Target, the EMYY motif lipoprotein from Salinicoccus: MTMRKRSVLSGAAVSILLLSGCSNDIESIQQALADTEEKQNSTVAELQQVIELESQLQSAFQTDISEDEDLSSFTDGSAAVFNNIDERKQSVENLESISSELSEQTERFAEIDVQSVSEETVNDVTDTLGSLSGSVDEFAATYEADLEQQASYFESLGQDDTTYETFETGIASINDNREATQSLLVDLDAEIDALQTLKSDLSSQLDAAADD

Starting design, a 93-residue minibinder: MDSDEFVEEMKKEIEELAGKDEEVTKKYKYKLGNAEITVEIYLEENDKGKLVLKNKIEIKESEDVTPEERKRARRIVKEILRYVFYMYFKRNR

In silico complex, binder last:
């Protein structure tokens, strides 16, 4: 029964406990929460950028069609749709980087020796953060494949064998992929909301612990 | 009729046909030296009862066709296709 008290609390062990134990987990959790908030805000910003750029794709395409007399802008890569795709690709790369950082925060929480707040609350934050990291990865991988299909479609419009069917089929494909992407975004939004609720609860527990 | 005039005539025909509310097909031919362009424009009802503007454009080449004739014929086809795509968006506004 006394194995943890086994002189860890005799003279030197008690000194170690007095110097680091209680305030160390509070500061560690506070720093992890602050860094998590920053990465969550970056996730939202990149997702909003993707959504805004995607909403501009049809207008960019219409402008390309109206200004290009012979579809040559799709052959030489000057069409505005290609810039739009490239900007969305950059946001996807940023999301992949953020997902790795979210995963690192999950490991950071898991390594904290929780003493001053509910261990269950910290575990719930950790689990939700891990799920969010996985969902960001899934979105990024799915969306990157979609962007490559879009680039191939618009390039095909500049080829000598392009037809009305080429055009119509590509529009249908883009619209179908938008529906699938919307489902992933709904799931991401729900996970972000869940994480915010858990972080607020943990922050309240930390505030209470610090006052003691 | 030169090729620029043919393209402008096709744009007018596409606009007029896009404004109809019944199934219709119109077919046009243009000879550019040893290449002949056939433009078929049609408004066809889909499975949902909606009239859809469609086209089929073919280039028929004789044995004596030059690379310059081929290139010009392909450009004419792309100019006409571009206008069909433009009218697609105009109808769906």
């Amino acid at each position: 029964m006394t194995m943890r008290k086994r002189s860890v609390l005799s003279g030197a062990a008690v000194s170690i406990l007095l110097l680091s134990g209680c305030s160390n987990d509070i500061e560690s959790i506070q720093q992890a929460l602050a860094d998590t908030e920053e990465k969550q805000n970056s996730t939202v910003a990149e997702l909003q950028q993707v959504i805004e750029l995607e909403s501009q794709l049809q207008s960019a395409f219409q402008t390309d069609i109206s200004e290009d007399e012979d579809l040559s802008s799709f052959t030489d890569g000057s069409a505005a749709v290609f810039n739009n795709i490239d900007e969305r690709k950059q946001s996807v790369e940023n999301l992949e980087s953020i997902s790795s950082e979210l995963s690192e925060q999950t490991e950071r929480f898991a390594e904290i020796d929780v003493q001053s707040v509910s261990e269950e609350t910290v575990n719930d934050v950790t689990d939700t953060l891990g799920s969010l990291s996985g969902s960001v990865d899934e979105f990024a991988a799915t969306y990157e494949a979609d962007l490559e299909q879009q680039a191939s479609y618009f390039e095909s419009l500049g080829q000598d064998d392009t037809t009305y069917e080429t055009f119509e089929t590509g529009i249908a494909s883009i619209n179908d992929n938008r529906e699938a992407t919307q489902s992933l975004l709904v799931d991401l939004d729900a996970e972000i909301d869940a994480l915010q609720t858990l972080k607020s609860d943990l922050s309240s527990q930390l505030d209470a612990a610090a006052d003691d | 009729m030169d090729s620029d005039e043919f393209v402008e005539e096709m744009k007018k025909e596409i606009e007029e046909l896009a404004g109809k509310d019944e199934e219709v097909t119109k077919k046009y031919k243009y000879k550019l030296g040893n290449a002949e362009i056939t433009v078929e424009i049609y408004l066809e009802e889909n499975d949902k009862g909606k009239l859809v503007l469609k086209n089929k454009i073919e280039i028929k080449e004789s044995e004596d066709v030059t690379p310059e004739e081929r290139k010009r014929a392909r450009r004419i086809v792309k100019e006409i296709l571009r206008y069909v795509f433009y009218m697609y968006f105009k109808r769906n506004r």

The site spanned two stretches of target helix and loop, Q58 to L71 and L157 to I171. It combined nonpolar and aromatic side chains (I65, L71, Y164, F167) with acidic loop residues (D68, E69, D70, D160). The binder met it with helix 2 and strand 3. All structures and binding effects here come from computation, not measurement.

## Trial 1: R82V

Binder R82, in helix 2, hydrogen-bonded to the target backbone at I65 and D68 and lay against both residues, E69 and L71. Its mutation to valine was predicted to fall far short of the starting design. The variant could not be placed reliably on the target. Valine's side chain is short and cannot donate hydrogen bonds, which probably explains the loss.

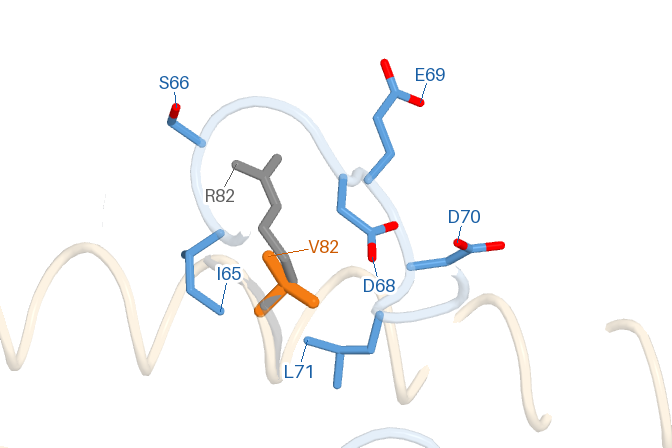
R82V laid onto the earlier pose near target I65, D68, E69 and L71, with the old side chain gray, the new one orange and target residues blue. Only one of the repeated predictions is pictured each time, with dashes for its possible hydrogen bonds; the text follows the consensus of the predictions, so the two can differ.

## Trial 2: L81R

Binder L81, in helix 2, rested against target loop residues T162 and T163. Our model suggested that L81R severely hindered recognition of the target. No dependable binding arrangement emerged. A long, charged side chain was probably hard to accommodate where leucine had fitted against the loop.

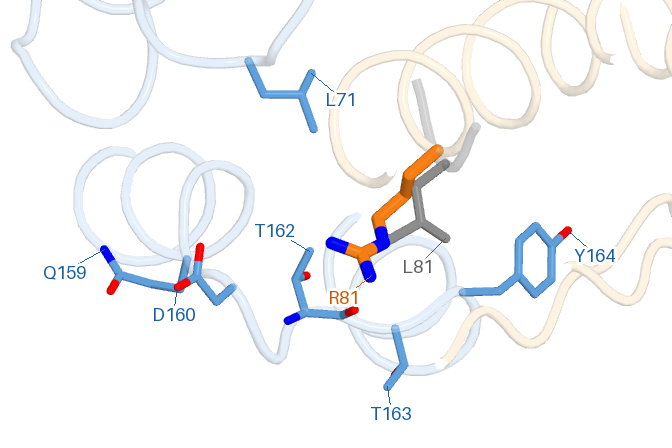
L81R with target T162, T163 and Y164.

## Trial 3: F85W

Binder F85, in helix 2, sat among target I65, L71, L157, Y164 and F167, bridging both stretches of the site. With F85W in place, the binder was predicted to bind far more loosely. Its position on the target was uncertain. Tryptophan is also aromatic, so its larger size or different shape was the likely problem.

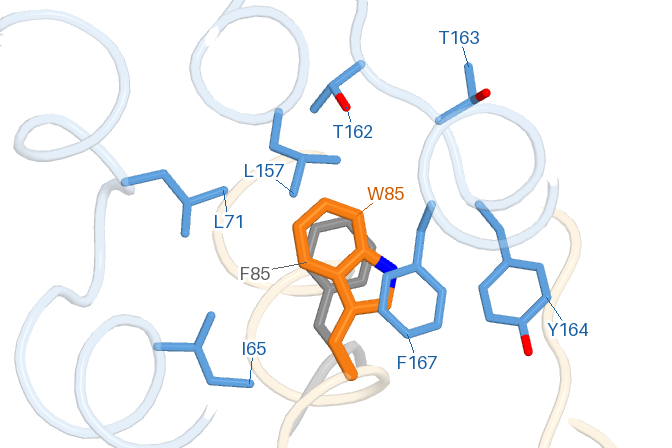
F85W among target I65, L71, L157, Y164 and F167.

## Trial 4: K78T

Binder K78, in helix 2, formed a salt bridge with target D160, hydrogen-bonded to the G158 backbone and touched D70 and L71. In the predictions, K78T underperformed the starting design, still the best design so far. Its contacts could not be assigned with confidence, but threonine lacks the charge to pair with D160 and was probably too short to reach G158.

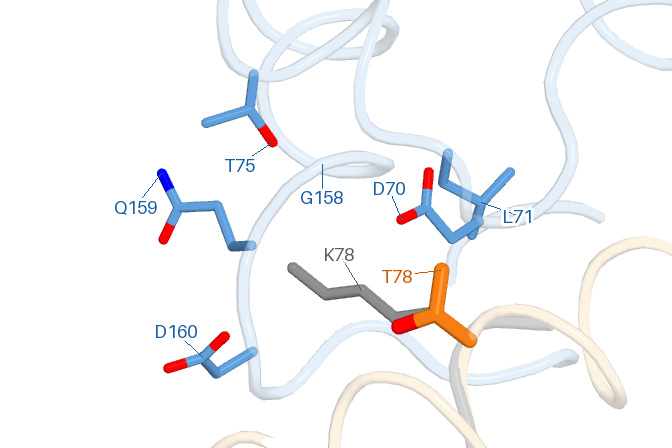
K78T laid onto the earlier pose, with target D70, L71, G158 and D160.

## Trial 5: R82Y

R82Y put an aromatic ring in place of the binder arginine that bonded to the target backbone at I65 and D68. Modelling suggested that this greatly impaired recognition. No trustworthy pose was found. Since bulky tyrosine fared poorly, as small valine had, the position probably depended on arginine's charge and hydrogen-bonding geometry more than on filling space.

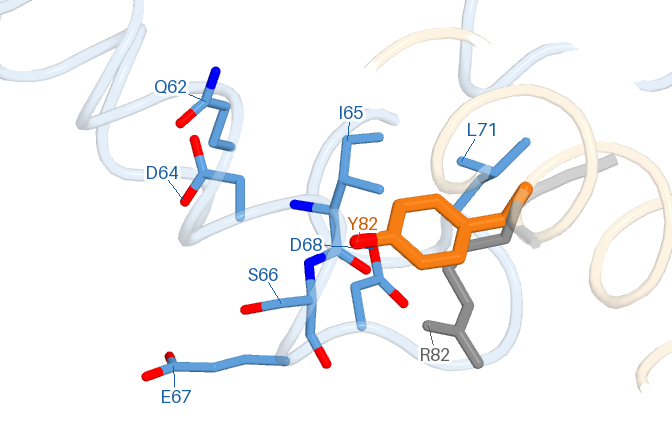
R82Y laid onto the earlier pose, with target I65, S66, D68 and L71.

## Trial 6: V84W

Binder V84, in helix 2, leaned on target Y164. Once it became tryptophan, predicted binding was much weaker. The model gave no clear placement for the variant. The large ring may have crowded Y164, which also contacted binder L53, K54, F85 and Y88.

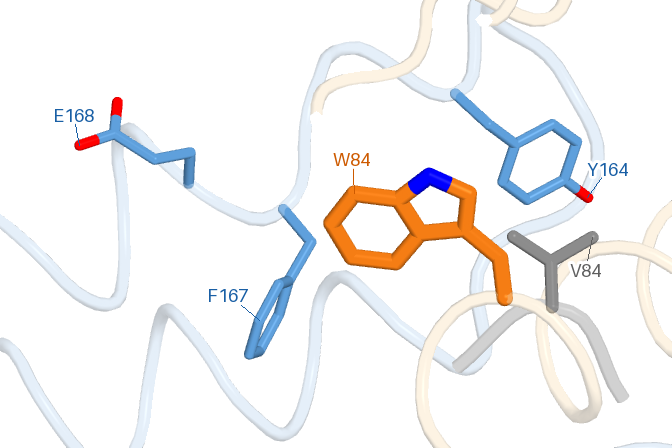
V84W with target Y164, F167 and E168.

## Trial 7: R93P

R93, the binder's last residue, lay in a loop and had no consistent contact with the target. R93P was computed to outperform the best design so far and was carried forward. The proline only grazed target Q58, too little contact to explain the gain.

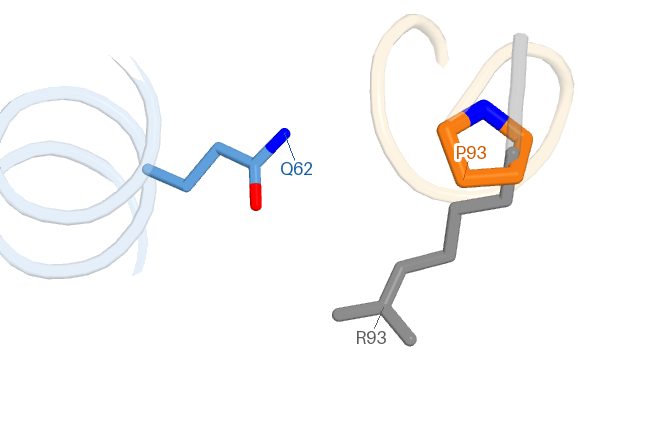
R93P with target Q62.

## Trial 8: E79R

Binder E79, in helix 2, lay against target D70. Our model suggested that E79R enhanced recognition, and the mutation was kept alongside R93P. The arginine still touched D70. Elsewhere, binder N55 gained contact with target Y164, and binder K78 met target L71 as it had at the start. Replacing a negative charge with a positive one beside an acidic loop probably helped, although R79 showed no salt bridge.

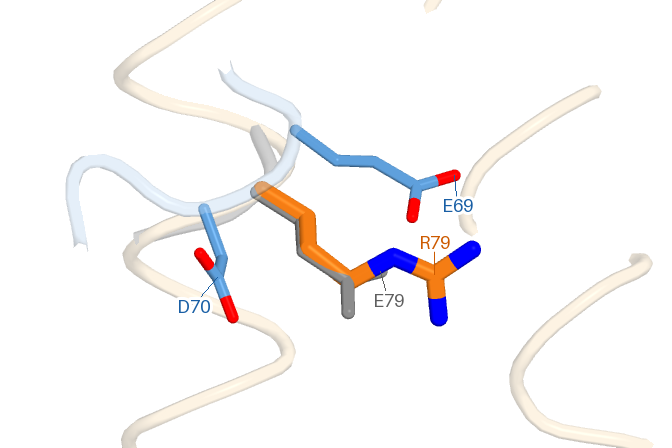
E79R with target E69 and D70.

## Trial 9: N55A

Binder N55, in strand 3, now rested against target Y164. With N55A added, the binder was predicted to bind more tightly, and this became the best design so far. Alanine hardly reached Y164, but binder L81 gained contact with that ring, binder K78 met target T162, and binder K54 formed a salt bridge with target E168. The smaller side chain may have let the surrounding interface settle closer.

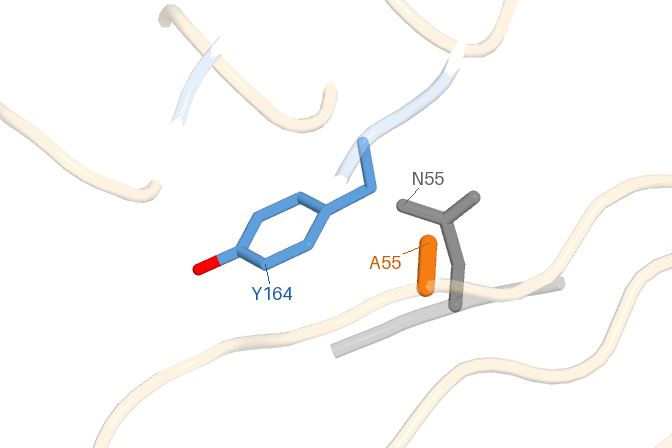
N55A with target Y164.

## Trial 10: Y86M

Binder Y86, in helix 2, touched target S66. Y86M roughly matched the best design so far in the predictions and was not kept. Methionine contacted target I65 and S66, while binder R82 gained a hydrogen bond to the S66 backbone and lost its packing against I65. These changes may have offset one another.

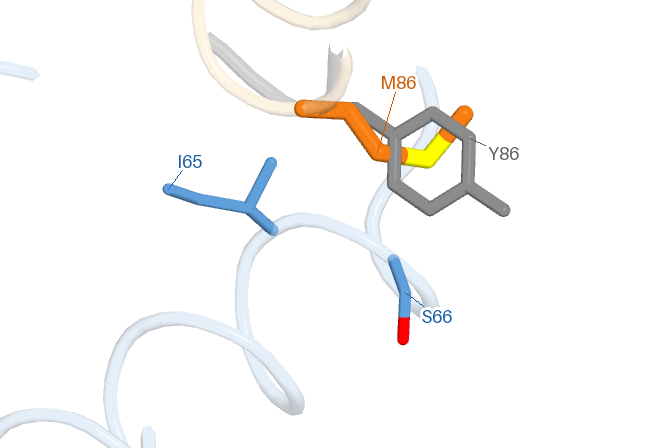
Y86M with target I65 and S66.

## Trial 11: V52L

Binder V52, in strand 3, made only glancing contact with target Y164. Modelling suggested that V52L had little effect on recognition, so valine stayed. Leucine just brushed target E168. Both side chains were probably too peripheral to matter much.

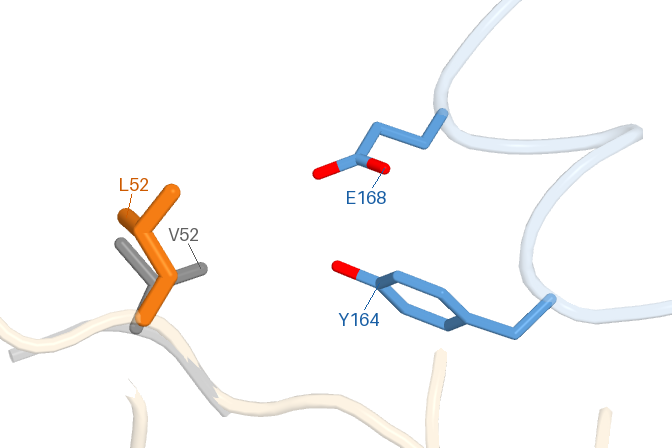
V52L with target Y164 and E168.

## Trial 12: R82E

Binder R82 still bonded to the target backbone at I65 and D68 and lay against E69 and L71. With glutamate in its place, computed binding was far looser than for the best design so far. The binder took up a different pose, with E82 against target I65 and S66. Glutamate cannot donate arginine's hydrogen bonds and was probably repelled by the acidic loop.

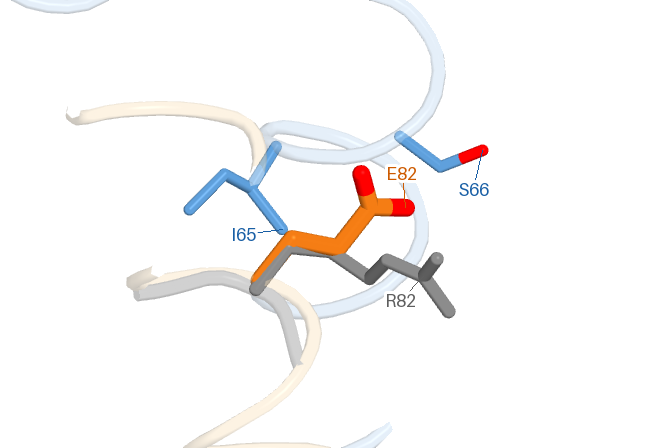
R82E with target I65 and S66, the old binder laid onto the new pose.

## Trial 13: R82D

R82D placed aspartate at the same binder position, where arginine engaged target I65, D68, E69 and L71. The variant was predicted to underperform the best design so far by a wide margin. D82 scarcely reached I65 and L71. Binder R75 also lost its packing and salt bridge with target D70, and binder K78 lost its hydrogen bond to target G158. A short acid facing the acidic loop seems to have unsettled neighboring contacts as well as its own.

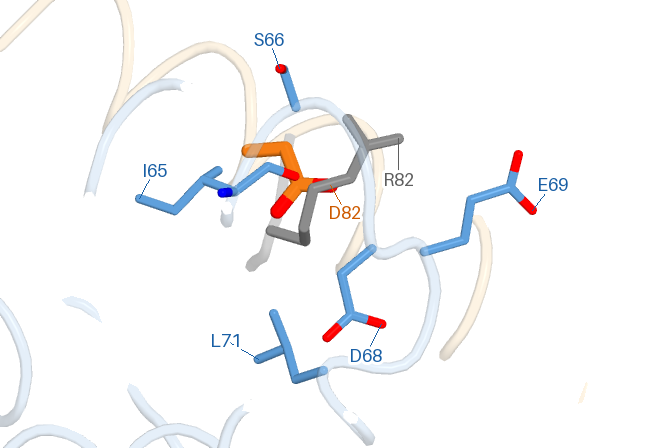
R82D with target I65, D68, E69 and L71.

## Trial 14: K11N

Binder K11, in helix 1, made no lasting contact with the target. Our model suggested that K11N left recognition about the same, and it was not carried forward. Asparagine made no lasting contact either, as expected for a position outside the interface.

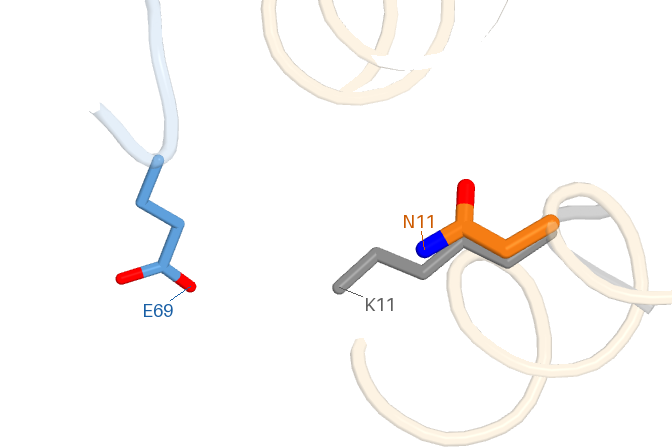
K11N with target E69.

## Trial 15: K54W

Binder K54, in strand 3, lay against target Y164 and formed a salt bridge with E168. With K54W in place, the binder was predicted to bind much as before, and lysine was retained. Tryptophan kept the Y164 contact without the salt bridge. Binder K78, Y88 and F89 lost their contacts with target T162, Y164 and Q58, respectively. Aromatic packing on Y164 may have compensated, but the contacts alone do not explain the even result.

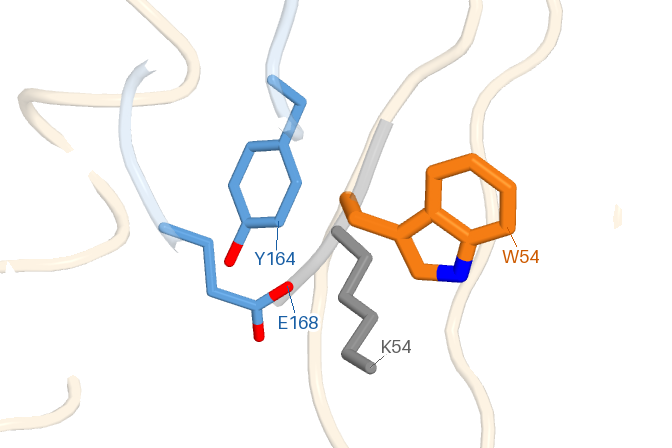
K54W with target Y164 and E168.

## The best design and what the target wants

The best design overall carried N55A, E79R and R93P, and was predicted to be far better than the start.

Its sequence: MDSDEFVEEMKKEIEELAGKDEEVTKKYKYKLGNAEITVEIYLEENDKGKLVLKAKIEIKESEDVTPEERKRARRIVKRILRYVFYMYFKRNP

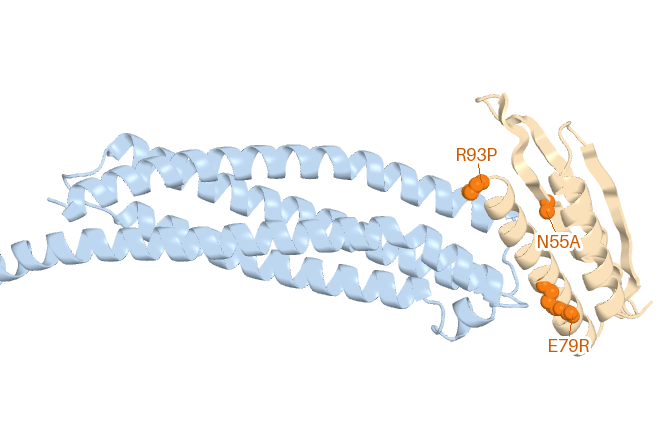
The whole final complex, with the target pale blue, the binder pale orange and the side chains that differ from the start as orange spheres.

The predictions favor a helix that presents positive charge to the target's acidic loops. They call for arginine at binder position 82, bonding to the target backbone at I65 and D68, and lysine over threonine at 78, reaching target G158 and D160. At 79, arginine is preferred to glutamate beside target D70. Binder R74 and R75 met the same loops but were not varied.

Against the nonpolar part of the site, the predictions favor hydrophobic side chains of fitting size: binder L81, V84 and F85, all touching target Y164, with a small alanine nearby at 55. Binder Y88 and F89 extended this packing, and the L53 backbone hydrogen-bonded to target Y164, though none of these three was tested. Proline is favored at 93 for unclear reasons, while positions 11, 52, 54 and 86 each tolerated the one mutation tried.

The predictions argue against valine, tyrosine or an acid at binder position 82, threonine at 78, arginine at 81, and the bulk of tryptophan at 84 or 85.